Biochemist: This site on ThiS, a sulfur carrier protein from Idiomarina, sets nonpolar strand residues beside a helical stretch bearing both positive and negative charges. How does an antibody cover the greasy part while accommodating the charges?

The target sequence is: MQITVNGKPETVNNSLRLSEFFEHQQINTAAIAVAVNGVVIHRENWHEHRLNNDDSLTIIQAVAGG

The starting antibody Fv is: VH: EVQLVQSGAEVKKPGASVKVSCKASGYTFTRYTIHWVRQAPGQGLEWIGYIIIAYGETTYARKFQGRVTMTADTSTSTVYMELSSLRSEDTAVYYCARYVRRGGKLSAYWGQGTLVTVSS VL: DVQVTQSPSSLSASVGDRVTITCRSSQSNEELARFAFYSWYLHKPGKAPQLLIYEASNRASGVPDRFSGSGSGTDFTLTISSLQPEDFATYYCQQEFLDIRTFGQGTKVEIK

A model of the two together, with the target as the first chain:
Amino acid sequence: MQITVNGKPETVNNSLRLSEFFEHQQINTAAIAVAVNGVVIHRENWHEHRLNNDDSLTIIQAVAGG
Amino acid sequence: EVQLVQSGAEVKKPGASVKVSCKASGYTFTRYTIHWVRQAPGQGLEWIGYIIIAYGETTYARKFQGRVTMTADTSTSTVYMELSSLRSEDTAVYYCARYVRRGGKLSAYWGQGTLVTVSS
Amino acid sequence: DVQVTQSPSSLSASVGDRVTITCRSSQSNEELARFAFYSWYLHKPGKAPQLLIYEASNRASGVPDRFSGSGSGTDFTLTISSLQPEDFATYYCQQEFLDIRTFGQGTKVEIK
């Protein structure tokens, strides 16, 4: 399936959970937040939130740990 | 019925460590996130951190980074919060909390609190 | 570091009064502020805290309709439309941003 991450197209496995997406992309999840289609998803729900085709992800993260 | 039962009160000397437990009773097989919050005498609430039990993922407030460690034993439905290098200002009641979503509404369940006293 | 400030620090009120407490974040970036969650808690001495409002305006399970939350960006408000005897307590707002939760300093609501 295809999703958009910070405005860039990405091809990912079908029915991928948000937590699996971060793992597959090898994203350091310290100090990040994510919104799917404009709705912020709490970290505690990342393992249950399934991505759908054409989902738009917005990810923010702290550049320095401070 | 979900209940969180914490370990008993502790008295510690400065420089020691304390390990507080929080056990879920009435457990059903669901994933838990457990938060820890404390209140020192005459002070407000202070968030310490959380653990996502299924994955062992932890996040700590900056103030506690390097002094706190949270762990989980999924076989006993118990989480632990260990605070090291204790100081007198760590004297507080420590609470664990679990958040549960039912029917689209959030509920918070709290342990009974654990008094930790740090005295010389 | 983001700081969360409540106003007022304390207030005196009578049963039946409308009470308003505000919570303000030092985060000034509007794009980043969209990723913050705000909650309100009630705390009485000797008891565990109680969640009242989550995600700015949603009442937690079992919370009476007299409690309402509102706000956006960096300014958030808890309103108690008609104060009841059980509502005399200390109230805390909490911000969640980038997985860090920060309580405000608290607002003590006392009997006038």
């Amino acid at each position: 399936m295809q999703i958009t991450v910070n405005g860039k197209p990405e091809t990912v496995n079908n029915s991928l959970r948000l937590s699996e997406f971060f793992e597959h992309q090898q994203i350091n999840t310290a100090a990040i937040a994510v919104a799917v289609n404009g709705v912020v998803i709490h970290r505690e729900n990342w393992h249950e939130h399934r991505l759908n085709n054409d989902d738009s992800l917005t990810i923010i993260q702290a550049v320095a740990g401070g | 019925e979900v209940q969180l039962v914490q370990s008993g009160a502790e008295v510690k000397k400065p420089g020691a460590s304390v390990k507080v437990s929080c056990k879920a009773s009435g457990y059903t097989f669901t994933r838990y996130t457990i938060h820890w919050v404390r209140q020192a005498p005459g002070q407000g609430l202070e968030w310490i951190g959380y653990i996502i039990i299924a994955y062992g993922e932890t996040t700590y407030a900056r103030k506690f980074q390097g002094r706190v460690t949270m762990t989980a034993d999924t076989s006993t439905s118990t989480v632990y919060m260990e605070l090291s290098s204790l100081r007198s200002e760590d004297t507080a009641v420590y609470y664990c909390a679990r958040y549960v979503r039912r029917g689209g509404k959030l509920s918070a369940y709290w342990g009974q609190g654990t008094l930790v006293t740090v005295s010389s | 570091d983001v700081q969360v400030t409540q106003s007022p620090s304390s207030l005196s009120a009578s049963v039946g009064d409308r009470v308003t407490i505000t919570c303000r974040s030092s985060q000034s970036n509007e794009e980043l502020a969209r990723f913050a969650f705000y909650s309100w808690y009630l705390h009485k001495p000797g008891k565990a805290p109680q969640l009242l409002i989550y995600e700015a305006s949603n009442r937690a399970s079992g919370v009476p309709d007299r409690f309402s939350g509102s706000g956006s960006g960096t300014d958030f408000t808890l309103t108690i439309s008609s104060l009841q005897p059980e509502d005399f307590a200390t109230y805390y707002c909490q911000q969640e941003f980038l997985d860090i939760r920060t309580f405000g300093q608290g607002t003590k609501v006392e009997i006038k």

Structural biologist: Every structure and binding outcome here is a prediction from a modeled interface, not a measurement. Numbering is sequential along each chain; antibody residues carry VH or VL, and all others belong to the target. Initially, VL loops cover the strands around Ala33 and Ile60, while both chains meet the stretch from His42 to His47.

Biochemist: What happens with VH Y55D/VL L98F?

Structural biologist: VH Tyr55 rests against target His47, and VL Leu98 against Ala31, Ile32, Ala33, Ile60 and Ala62. The pair ranks lower, so the starting design remains the current lead. No reliable pose emerges, and neither replacement can be singled out.

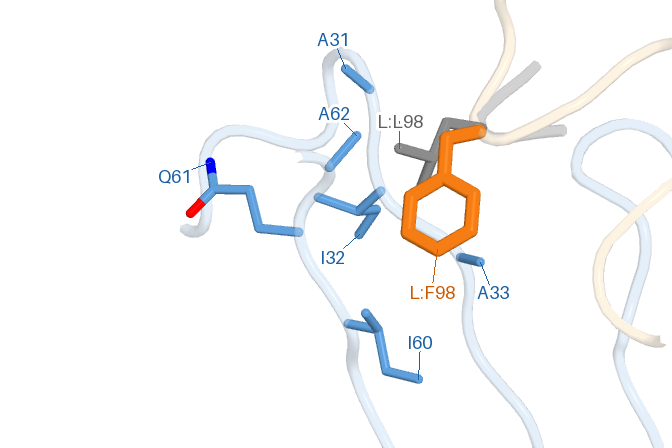
VL L98F is shown with target Ala31 to Ala33 and Ile60 to Ala62, with the old side chain gray, the new one orange and target residues blue. Here and below, any dashes link polar atoms that lie close in one sampled model; the description keeps to bonds found in a majority of the models.

Biochemist: And VL R34Y?

Structural biologist: VL Arg34 only grazes target Val40. Predicted binding is about unchanged, and the replacement is not kept. The tyrosine cannot be placed with confidence, though a peripheral position plausibly tolerates change.

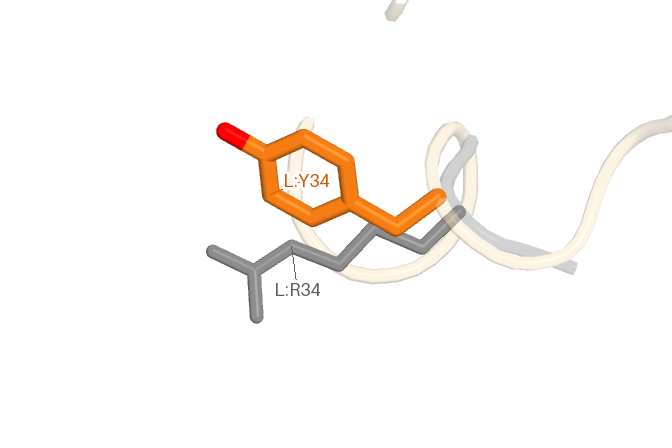
VL R34Y is shown with no target residue near enough to draw.

Biochemist: What about VH A54R?

Structural biologist: VH Ala54, in CDR-H2, has no consistent target contact. Arginine is predicted to boost binding greatly and joins the current lead. It forms a salt bridge with target Glu48, suggesting that a long, positive side chain reaches a charge that alanine cannot. Meanwhile, VL Arg101 gains a salt bridge with Glu44, and VH Ile52 shifts from Arg43 to Glu44.

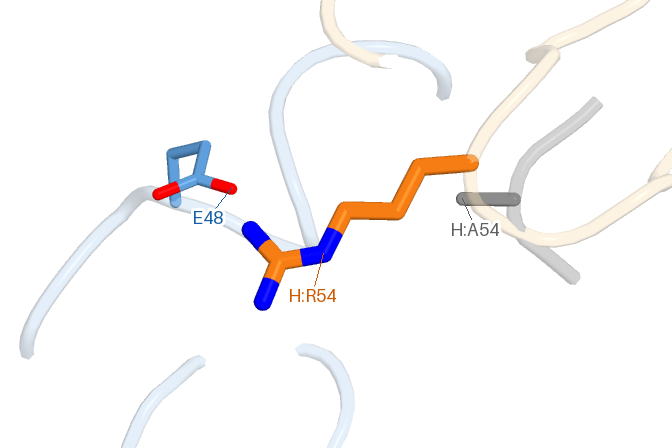
VH A54R is shown with target Glu48.

Biochemist: How does VH Y55N/VL L98F compare with that?

Structural biologist: VH Tyr55 still meets target His47, while VL Leu98 now covers Ala31, Ile32 and Ala33. This is a much poorer predicted binder and is dropped. Without a dependable pose, the cause stays open.

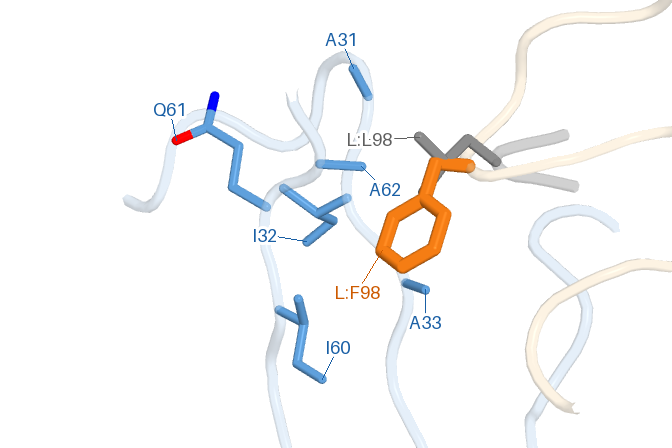
VL L98F appears beside target Ala31 to Ala33 and Ile60 to Ala62.

Biochemist: And VL L98F alone?

Structural biologist: This step isolates the CDR-L3 leucine lying on those same three target residues. It ranks far lower, so leucine stays. There is no trustworthy pose, but the loop as it stands may struggle to accommodate a rigid ring.

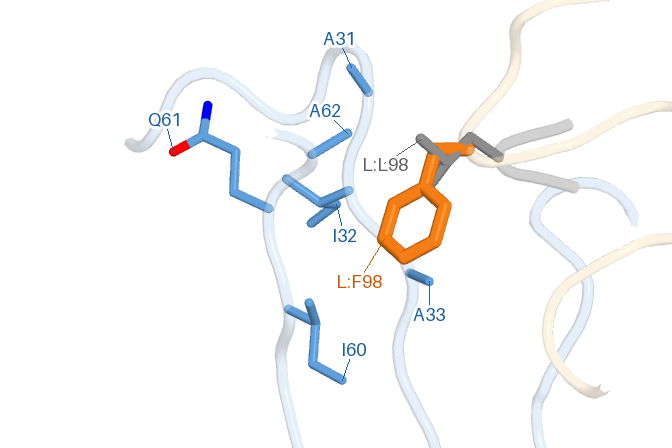
Target Ala31 to Ala33 and Ile60 to Ala62 are drawn around VL L98F.

Biochemist: What does VL F37H do?

Structural biologist: VL Phe37, in CDR-L1, lies against target Val40 and His42. Histidine is expected to hurt considerably and is not adopted. Its placement is uncertain; a smaller, more polar ring probably makes a poorer cover for the valine.

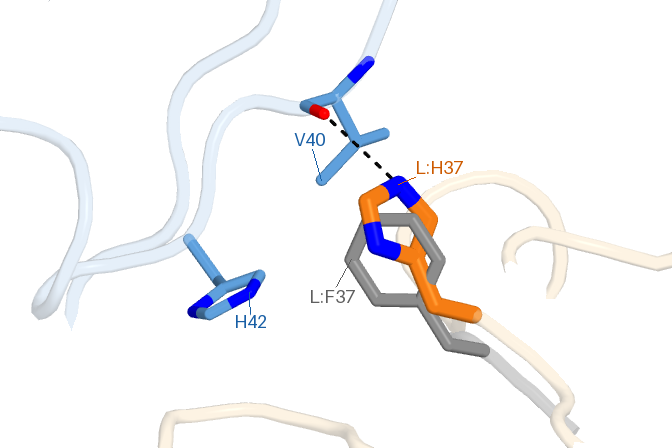
VL F37H is shown with target Val40 and His42.

Biochemist: What about VH G103R/VL E31L/VL L32Y?

Structural biologist: Neither VH Gly103 nor VL Glu31 touches the target steadily, whereas VL Leu32 sits against Ile60. The combination ranks far lower and is set aside. With three replacements and no settled pose, none can take the blame.

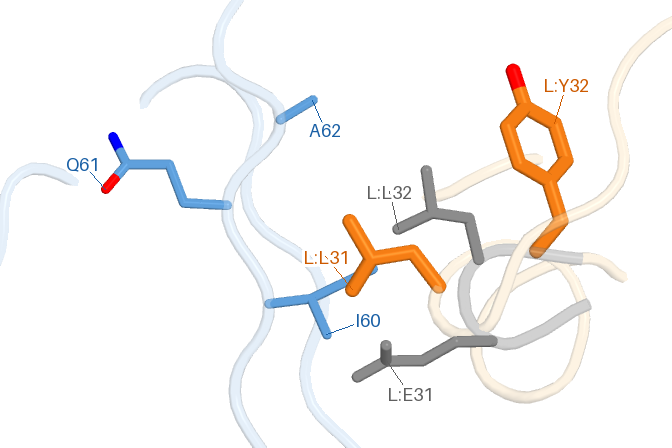
VL E31L/L32Y is overlaid on the earlier design's pose, beside target Ile60, Gln61 and Ala62.

Biochemist: And VL L32Y/L98F?

Structural biologist: VL Leu32 contacts target Ile60, and VL Leu98 contacts Ala31 to Ala33. The pair is predicted to diminish binding sharply, leaving the current lead in place. Yet VL Tyr32 touches Ile60 and Val63 and hydrogen-bonds to the Gln61 backbone, while VL Phe98 extends onto Ile60, Gln61 and Ala62. VL Phe35 does lose Thr58, but the contacts hardly explain so large a drop.

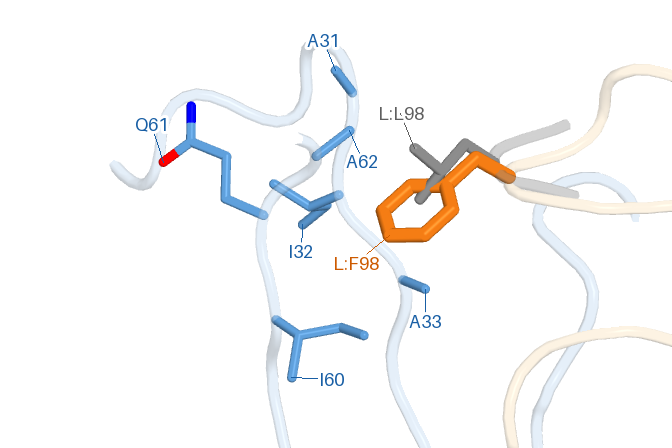
VL L98F is drawn with target Ala31 to Ala33 and Ile60 to Ala62.

Biochemist: How does VH T33A/VL L98F fare?

Structural biologist: VH Thr33 just brushes target Glu44, and VL Leu98 covers Ala31 to Ala33. This variant ranks far lower, lacks a reliable pose and is discarded. VL L98F alone behaves similarly, so this says little about the threonine.

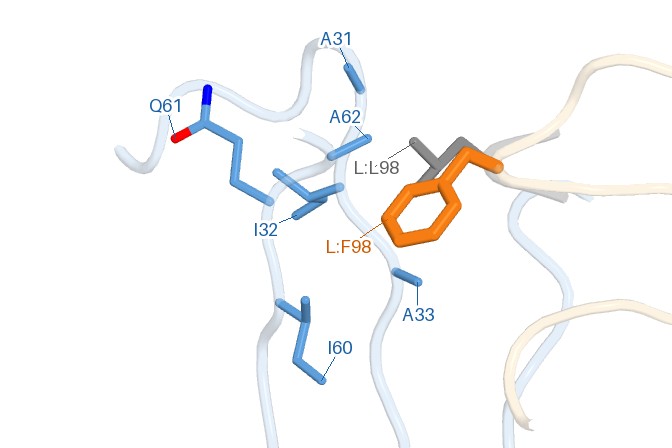
The view shows VL L98F near target Ala31 to Ala33 and Ile60 to Ala62.

Biochemist: What about VL D99W?

Structural biologist: VL Asp99 lies against target Arg43 and forms a salt bridge with it, but also sits near the negative Glu44. Tryptophan is expected to hurt badly, so aspartate stays. No convincing pose results; the bulky ring may crowd this spot while giving up the charge pair.

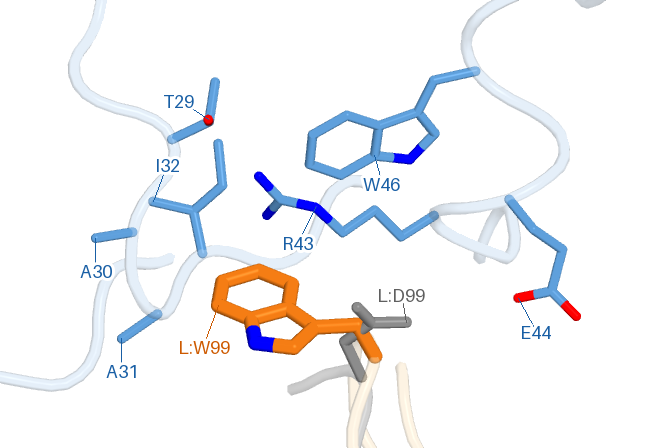
VL D99W is overlaid on the earlier design's pose, with target residues including Ile32, Arg43, Glu44 and Trp46.

Biochemist: And VL F37V/L98F/D99S?

Structural biologist: The original residues meet, respectively, target Val40 and His42, Ala31 to Ala33, and Arg43. This is a poorer predicted binder and is not carried forward. VL Val37 keeps both neighbors, VL Phe98 adds Ile60 to Ala62, and VL Ser99 offers Arg43 a hydrogen bond in place of the salt bridge. VH His35 gains a hydrogen bond to Glu44, while VL Glu55 loses one to His42. The individual effects cannot be separated.

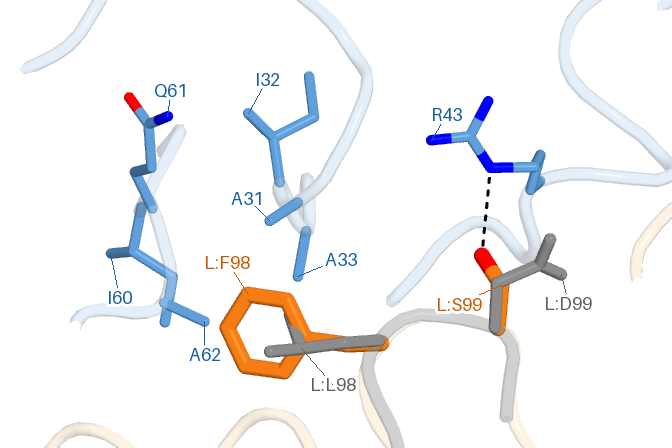
VL L98F/D99S is shown with target Ala31 to Ala33, Arg43 and Ile60 to Ala62.

Biochemist: What happens with VL L32Y/L98F/D99G?

Structural biologist: The two leucines cover target Ile60 and Ala31 to Ala33, and the aspartate pairs with Arg43. This step ranks higher, and all three replacements enter the current lead. VL Tyr32 spans Ile60 to Ala62 and hydrogen-bonds to the Gln61 backbone. VL Phe98 covers both target segments, and its own backbone hydrogen-bonds to Arg43, which VL Gly99 scarcely touches. VH His35 also gains a hydrogen bond to Glu44.

Only the glycine distinguishes this from VL L32Y/L98F. Its flexibility and lack of a side chain may let the loop seat the phenylalanine while presenting its backbone to Arg43.

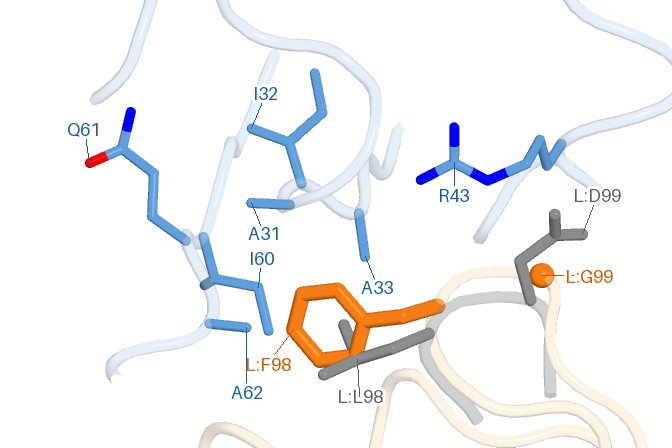
VL L98F/D99G is shown with target Ala31 to Ala33, Arg43 and Ile60 to Ala62.

Biochemist: And VH V100D/G103R?

Structural biologist: Neither CDR-H3 residue has a lasting target contact. The pair is predicted to boost binding and is kept. The new residues make no steady contact either, and VH His35 loses its bond to target Glu44, so the contacts leave this gain unexplained.

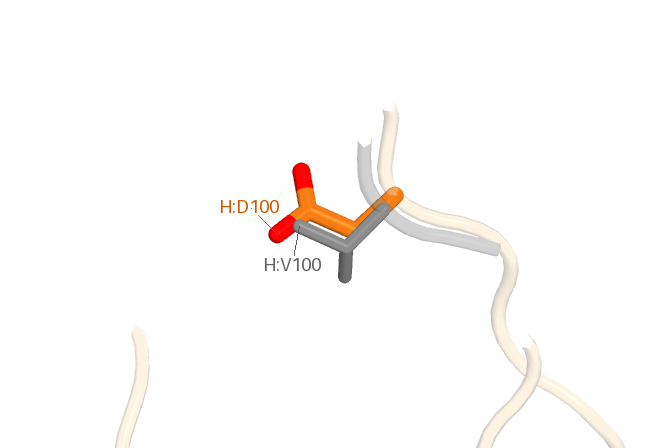
VH V100D is shown with no target residue within drawing range.

Biochemist: What does VL E96Y do?

Structural biologist: VL Glu96 touches and hydrogen-bonds to target His42, although it lies near the like-charged Glu44. Tyrosine gives a much poorer predicted binder, so glutamate remains. The pose is unresolved, but losing that bond or adding bulk could outweigh any relief from repulsion.

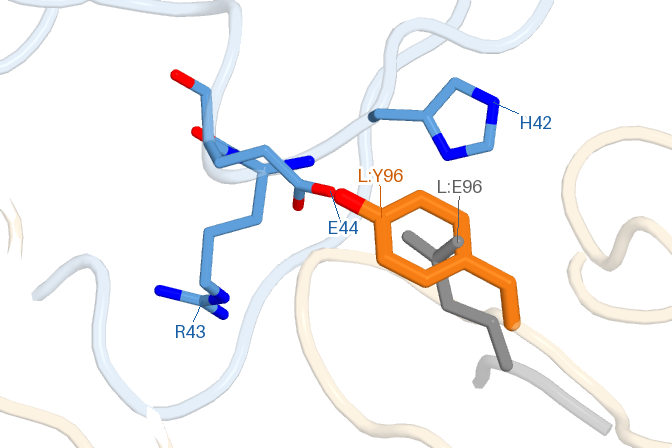
VL E96Y is overlaid on the earlier design's pose, beside target His42, Arg43 and Glu44.

Biochemist: How about VH I52N/VL R34K/VL F98G?

Structural biologist: VH Ile52 rests on target Glu44, and VL Arg34 skims Ala35, Gly38, Val40 and Thr58. VL Phe98 spans Ala31 to Ala33 and Ile60 to Ala62, with its backbone bonded to Arg43. The trio ranks far lower and is dropped, with no dependable pose. Removing the ring's broad nonpolar contact is a plausible cause, though this step does not isolate it.

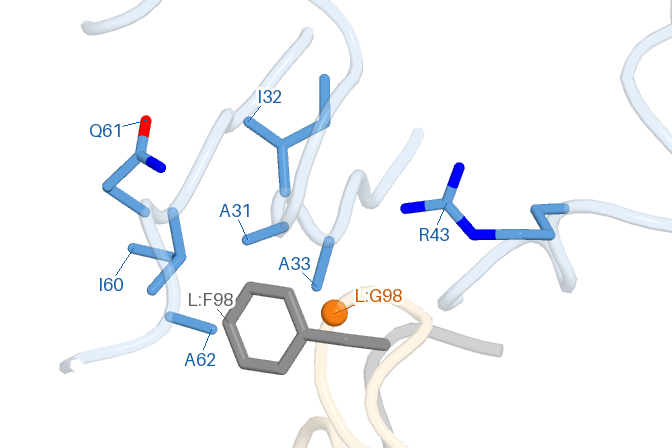
VL F98G is shown with target Ala31 to Ala33, Arg43 and Ile60 to Ala62.

Biochemist: And VL G99D?

Structural biologist: VL Gly99 makes only glancing contact with target Arg43. Restoring aspartate is predicted to diminish binding greatly, so glycine stays. The salt bridge returns, but VL Phe98 loses its backbone bond to Arg43, and VH Tyr50 loses contact with Glu44. VL Glu96 also ceases to lie close to Glu44. With phenylalanine next door, loop geometry seems to matter more than the charge pair.

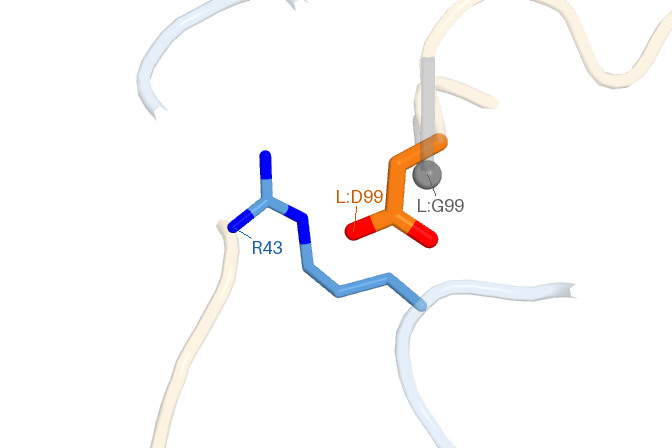
VL G99D is shown with target Arg43.

Biochemist: Which design comes out best overall?

Structural biologist: The one carrying VH A54R/V100D/G103R and VL L32Y/L98F/D99G. It ranks far higher than the start and has a confidently modeled interface.

Its sequence is: VH: EVQLVQSGAEVKKPGASVKVSCKASGYTFTRYTIHWVRQAPGQGLEWIGYIIIRYGETTYARKFQGRVTMTADTSTSTVYMELSSLRSEDTAVYYCARYDRRRGKLSAYWGQGTLVTVSS VL: DVQVTQSPSSLSASVGDRVTITCRSSQSNEEYARFAFYSWYLHKPGKAPQLLIYEASNRASGVPDRFSGSGSGTDFTLTISSLQPEDFATYYCQQEFFGIRTFGQGTKVEIK

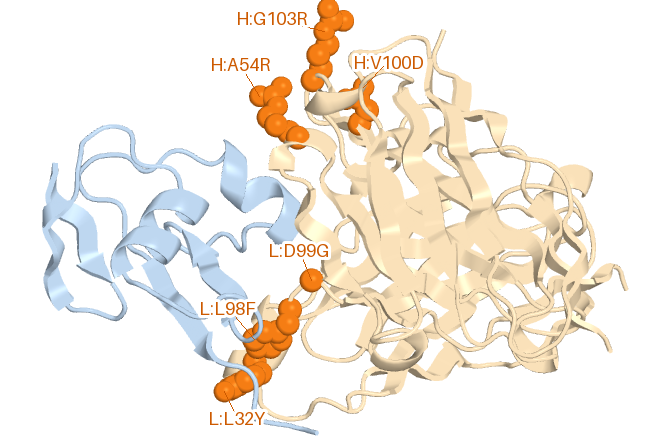
The whole final complex shows the target in pale blue and the binder in pale orange, with side chains that differ from the start as orange spheres.

Biochemist: So what does this target want from a binder?

Structural biologist: Over the strands and adjoining loops, the predictions favor aromatic cover: VL Tyr32 and VL Phe98 around target Ile60, VL Phe37 on Val40 and His42, and the unvaried VL Phe35 across the strand face. The first two are favored only together with VL Gly99, which seems to let the backbone engage Arg43.

Along the helical stretch, they favor polar partners: VL Glu55 and VL Glu96 for target His42, VL Arg101 for Glu44, and VH Tyr55 and VH Glu57 around His47, with VH Tyr50 and VH Ile52 resting against Glu44. VH Arg54 is expected to help greatly, although its salt bridge is not evident in the final model, where VH Tyr55 hydrogen-bonds to Glu48. The CDR-H3 pair is favored for unclear reasons.

The predictions argue against histidine at VL 37, tyrosine at VL 96, tryptophan at VL 99, and VL Asp99 beside VL Phe98. They favor judging neighboring residues together, since an added contact or salt bridge can still accompany a poorer predicted binder.